User: How can a nanobody grip a surface where greasy side chains lie among charged ones, covering the former without leaving the latter short of partners? The site is on an NYN domain-containing protein from Rhodobacterales.

Target sequence: MRRSKAPENWAVVDGSNILHWREGIPDIATVREVVDALTASGLTPGVVFDANVGYKISDRYMNYKALASLLGLPVDRVMVAPKGTPADPLILQVARDLGATIVTNDRFRDWVDDYPNVLQAKELVQGGYRNGTLWLAL

Starting nanobody: DVQLVESGGGLVQPGGSLRLSCVASGFAFIFFRMGWVRQAPGKGLEWVSEIDIVGKTAYADSVKGRFAISRDNAKNTLYLQMNRLKPEDTAVYYCARGEQDGSYFDYAGQGTQVTVSS

Model: The starting binder sets I30, F31, I53 and V54 against a largely nonpolar stretch that includes the target's W10, M79, P82, L90 and V94. Around it, binder E99 pairs with target K65, and binder N73 hydrogen-bonds to target D97. Numbering runs sequentially along each chain, without an antibody scheme. All structures and effects on binding here are computed, not measured.

User: The first trial is K56R+Y104G. Neither original residue keeps a steady hold on the target. What happens?

Model: The pair is predicted to stabilize the complex, and this becomes the working design. R56 rests against target P82, while G104 makes no lasting contact. Either the new packing or the removal of a bulky ring could be responsible.

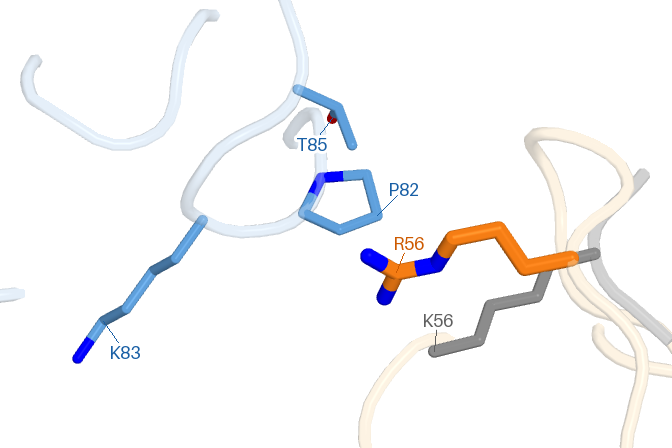
K56R is shown near target P82, K83 and T85, with the old side chain gray, the new one orange and target residues blue. Each close-up shows one of several predicted models, with close polar atoms joined by dashes; the text follows the consensus of the predictions, so the two can differ.

User: What about I30W+D101Y? I30 touches target M79, V94 and L98, while D101 hydrogen-bonds to target N63 and leans on Y64.

Model: This is expected to hurt, so neither swap stays. W30 lies along target L90, Q93, V94 and D97, hydrogen-bonding to D97, while binder N73 loses its own bond there. Y101 moves to target P82 and the V80 backbone. The new contacts apparently do not repay those displaced.

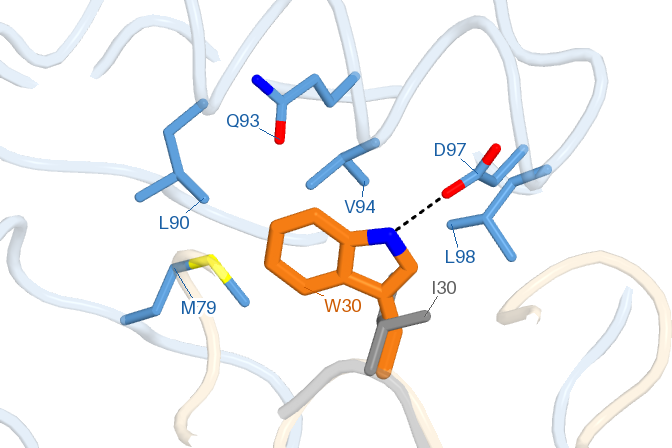
I30W is shown with target M79, L90, Q93, V94, D97 and L98.

User: In R56H+E99W, the arginine touches target P82 and the glutamate forms a salt bridge with target K65. How does the trial fare?

Model: It is predicted to destabilize the complex and is dropped. H56 only grazes target T85. W99 lies against target K65 without balancing its charge, and binder D101 leaves target Y64. The lost charge pair is a plausible cause, though the swaps are not separated.

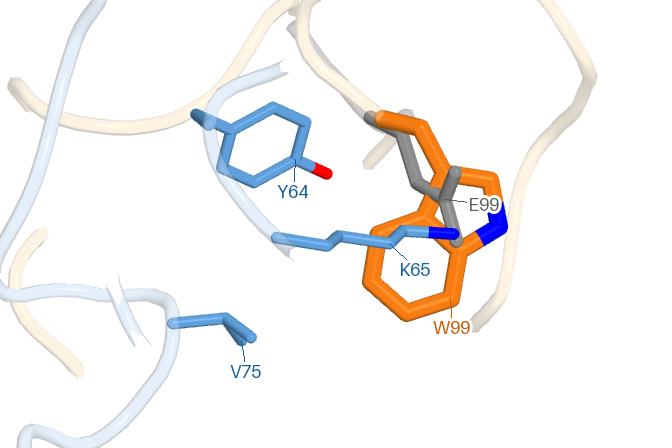
E99W is shown beside target Y64, K65 and V75.

User: And V54L, where valine sits against target P82 and L90?

Model: Leucine is expected to hurt, so valine stays. L54 keeps both contacts and adds target T85, so the contacts alone do not explain the result.

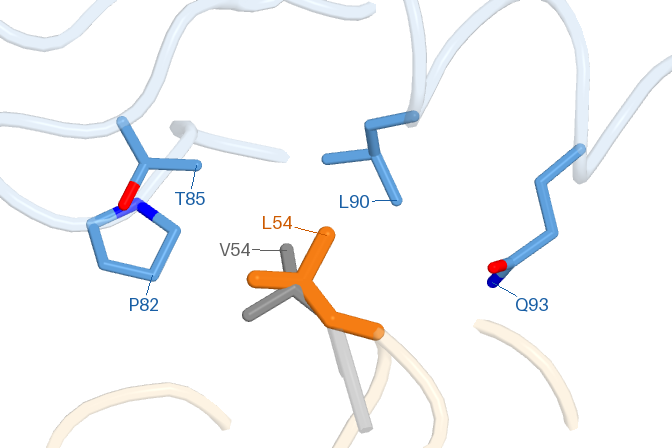
V54L is shown with target P82, T85, L90 and Q93.

User: How about V54I+R56Y+Q100Y? V54 and R56 share target P82, with V54 also on L90. Q100 touches target Y64 and M79 and hydrogen-bonds to the V78 backbone.

Model: Together they are predicted to destabilize the complex greatly, and none is kept. No reliable binding arrangement emerges, so new contacts cannot be read. Tyrosine may be unable to reproduce glutamine's backbone bond, but any of the three could contribute.

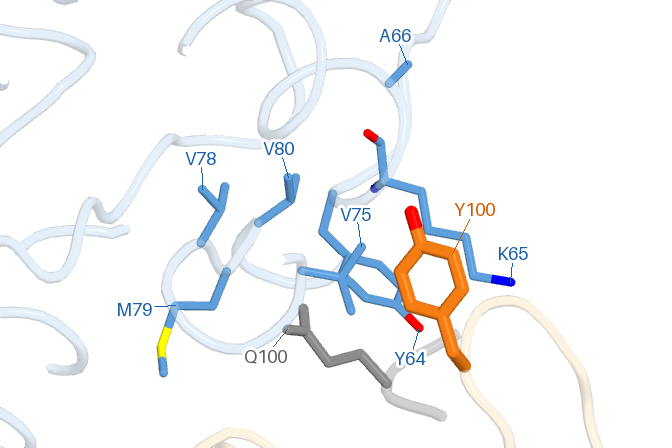
Q100Y is overlaid on the earlier design's pose near target Y64, V78 and M79.

User: What does F32L+S103P do? F32 rests on target D76, and S103 has no regular partner.

Model: The combination is expected to hurt and is set aside. Neither new residue holds onto the target. Leucine may fall short of target D76, and proline may restrict the binder's loop.

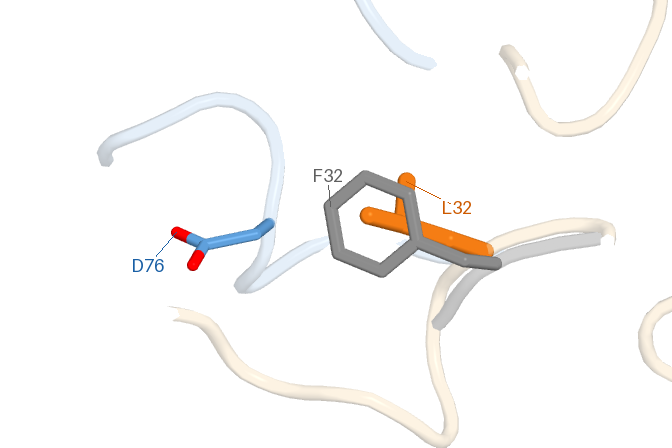
F32L is shown next to target D76.

User: F31 nestles among target W10, D76, R77, V78 and M79. What follows from F31L?

Model: This swap is predicted to destabilize the complex severely, so F31 remains. The binder can no longer be placed with confidence. Leucine is also hydrophobic, which suggests that the site needs the ring's size or flat shape.

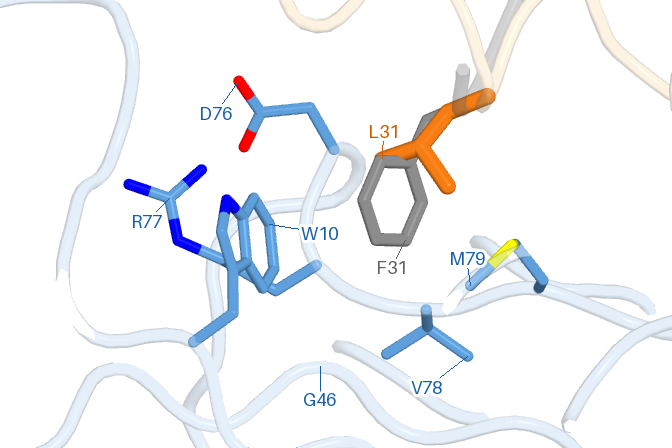
F31L is shown among target W10, G46, D76, R77, V78 and M79.

User: And F31L+E99D, changing that same ring along with the glutamate paired to target K65?

Model: It is expected to hurt badly and is discarded, again with no trustworthy placement. Aspartate keeps the charge with less reach, but F31L alone does comparable damage, so the effect of E99D is unknown.

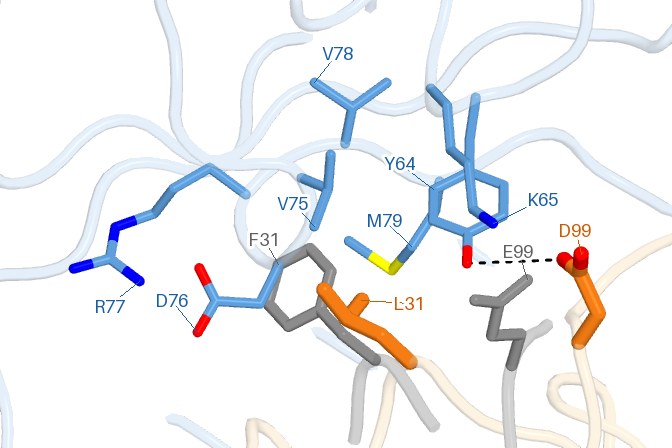
F31L+E99D is shown with target Y64, K65, D76 and M79.

User: Consider D52M+V54G+Q100M. D52 has no steady contact, V54 meets target P82 and L90, and Q100 meets target Y64, M79 and the V78 backbone.

Model: These swaps are predicted to destabilize the complex sharply, leaving its geometry uncertain and the working design unchanged. Glycine removes a packing side chain and methionine lacks glutamine's hydrogen-bonding amide. Both could matter, as could the change at binder position 52.

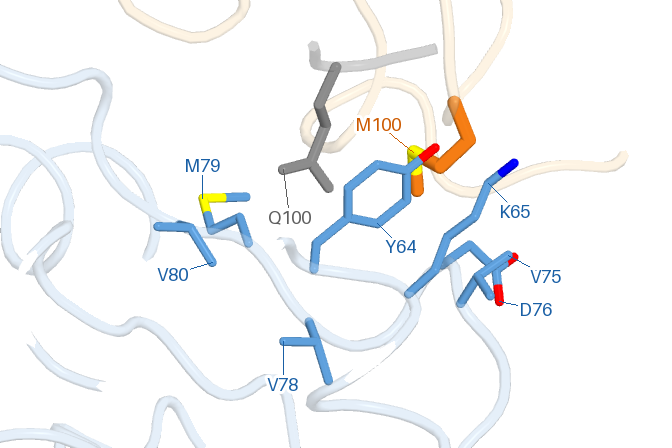
Q100M is overlaid on the earlier design's pose beside target Y64, V78, M79 and V80.

User: What about I30R? The isoleucine lies against target M79, V94 and L98.

Model: Arginine is expected to help, and it joins the working design. R30 touches target V94 and D97 and forms a salt bridge with D97. It probably suits this boundary because its carbon chain covers nonpolar surface while its charged tip meets the acid.

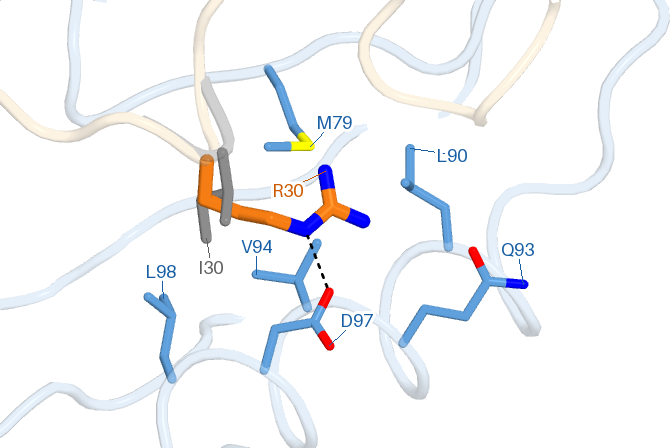
I30R is shown with target M79, V94, D97 and L98.

User: How does A28K+R30H+R56Q compare? A28 touches target W10 and D76, R30 pairs with target D97, and R56 now hydrogen-bonds to target T85.

Model: It is predicted to destabilize the complex markedly and is not kept. K28 gains a salt bridge to target E8, but H30 trades the bridge to target D97 for a hydrogen bond, and Q56 merely brushes target T85. Binder N73 also loses target D97, and binder Q100 loses target M79. These scattered losses may outweigh the new charge pair.

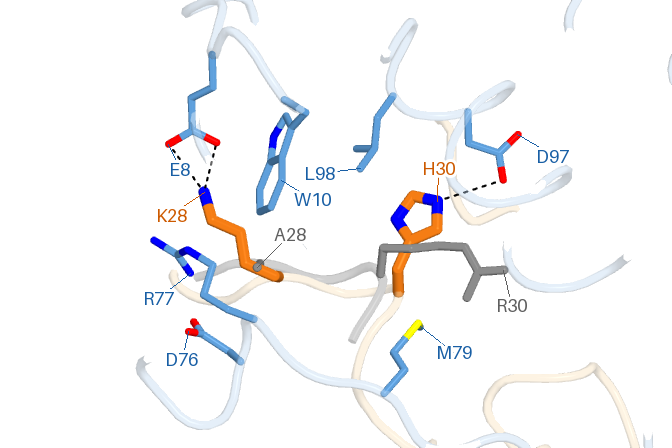
A28K+R30H is shown with target E8, W10, D76, D97 and L98.

User: Take R30I+F32L+R56K, where the old residues contact target D97, D76 and T85, respectively.

Model: That set is expected to hurt a great deal, so the working design stands. I30 touches target V94, D97 and L98 without a salt bridge, while L32 and K56 have no stable partners. Several losses probably add up.

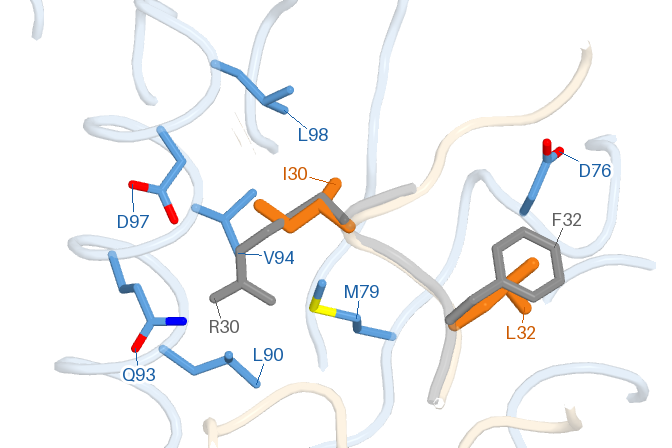
R30I+F32L is shown near target D76, V94, D97 and L98.

User: What does F31I do where the ring meets target W10 and D76 through M79?

Model: It is predicted to destabilize the complex strongly, and phenylalanine stays. I31 reaches only target D76 and M79, and binder A28 loses target W10. Like leucine, isoleucine seems unable to fill the ring's space.

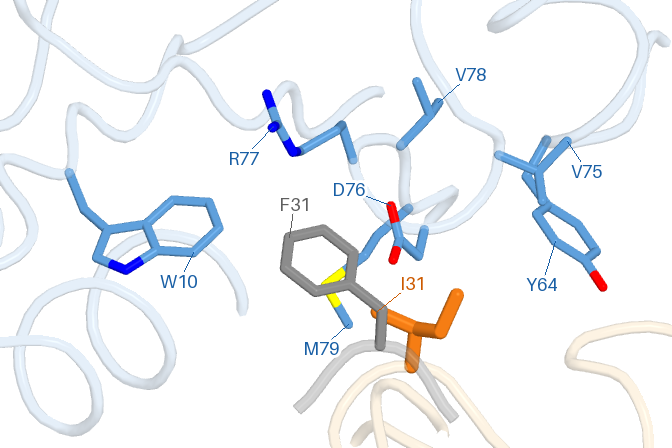
F31I is shown among target W10, D76, R77, V78 and M79.

User: And F32M, replacing the ring that rests on target D76?

Model: Little change is predicted, so the working design keeps F32. M32 still touches target D76, suggesting that a long, flexible chain can serve here without being aromatic.

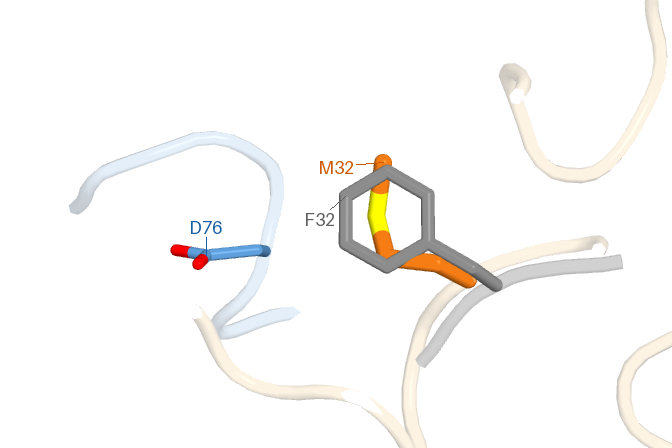
F32M is shown beside target D76.

User: E99 makes the salt bridge to target K65. How does E99A fare?

Model: Alanine is expected to hurt severely and is rejected. No dependable pose remains. Because this swap comes alone, it points to the glutamate itself as important, most likely through its charge pairing.

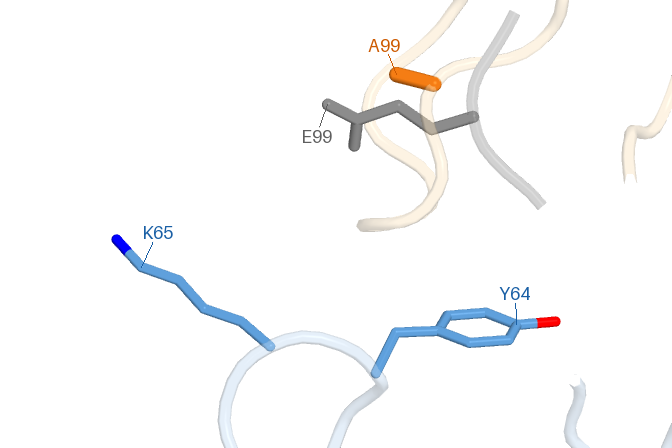
E99A is shown with target Y64 and K65.

User: What about R30I+F32M, with R30 on target V94 and D97, and F32 on target D76?

Model: The pair is predicted to destabilize the complex and is not adopted. I30 contacts target V94, D97 and L98, while M32 just skims target D76. Since F32M alone changes little, the missing salt bridge is the likelier cause.

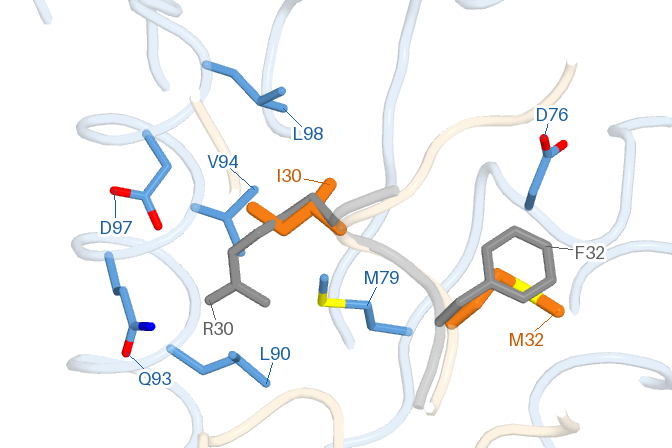
R30I+F32M is shown with target D76, V94, D97 and L98.

User: R56 hydrogen-bonds to target T85. What happens with R56K?

Model: Predicted stability is about the same, and R56 stays. K56 makes no persistent contact, so that bond seems dispensable. This hints that Y104G matters in the first trial, although the surrounding design differs.

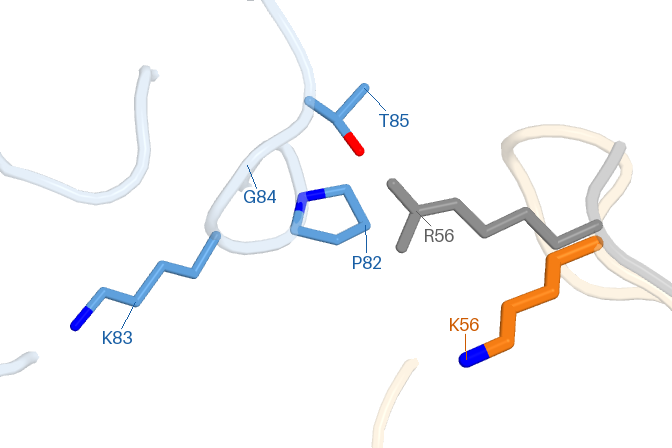
R56K is shown near target P82, K83, G84 and T85.

User: How about F29I+R30I+F32M? F29 has no steady target contact, R30 pairs with target D97, and F32 touches target D76.

Model: This combination is expected to help and becomes the working design. I29 also stays off the target, I30 meets target Q93 and V94, and M32 reaches target Y64 and D76. Binder S25 gains target K5, binder F27 gains target D76, and binder A28 shifts from target D76 to L98. Only F29I separates this trial from R30I+F32M, so it makes the difference in this setting, perhaps by letting the loop settle differently.

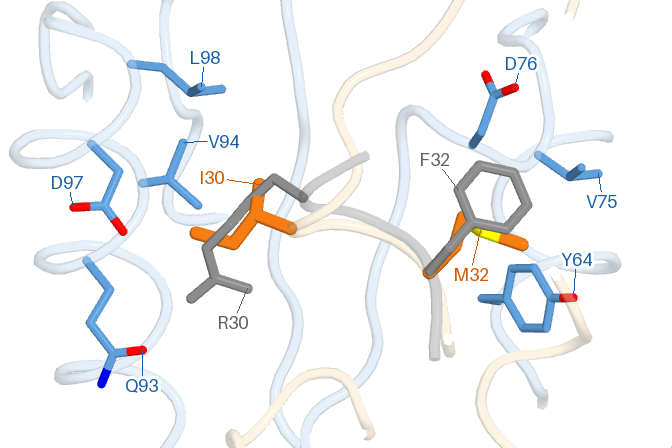
R30I+F32M is shown with target Y64, D76, Q93 and V94.

User: Which design ranks highest overall?

Model: That one, carrying F29I+F32M+K56R+Y104G relative to the start. Together these swaps are predicted to stabilize the complex greatly, and the interface is modelled with confidence.

Final nanobody: DVQLVESGGGLVQPGGSLRLSCVASGFAIIFMRMGWVRQAPGKGLEWVSEIDIVGRTAYADSVKGRFAISRDNAKNTLYLQMNRLKPEDTAVYYCARGEQDGSGFDYAGQGTQVTVSS

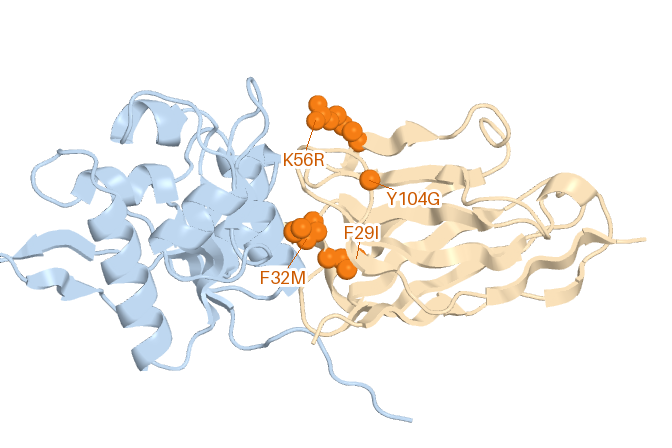
The whole final complex is shown with the target pale blue, the binder pale orange and side chains that differ from the start as orange spheres.

User: What does this target want from a binder?

Model: The predictions most clearly favor phenylalanine at binder position 31, against target W10 and M79, and glutamate at 99, opposite target K65. They prefer valine to leucine at 54, beside target P82 and L90. Binder Q100 and N73 supply amides for the target's V78 backbone and D97, though no single swap tests either.

Other preferences depend on context. At binder position 32, phenylalanine or methionine can reach target D76, which also pairs with binder R97 in the final design. At 30, arginine is favored while F29 is present, yet the top design has isoleucine at both 29 and 30, so residues without target contacts deserve attention too. Position 56 accepts arginine or lysine.

The predictions argue against leucine or isoleucine at 31 and against removing the acid at 99. More tentatively, because the evidence comes from combined swaps, they disfavor tryptophan or histidine at 30, leucine at 32 and replacing the glutamine at 100.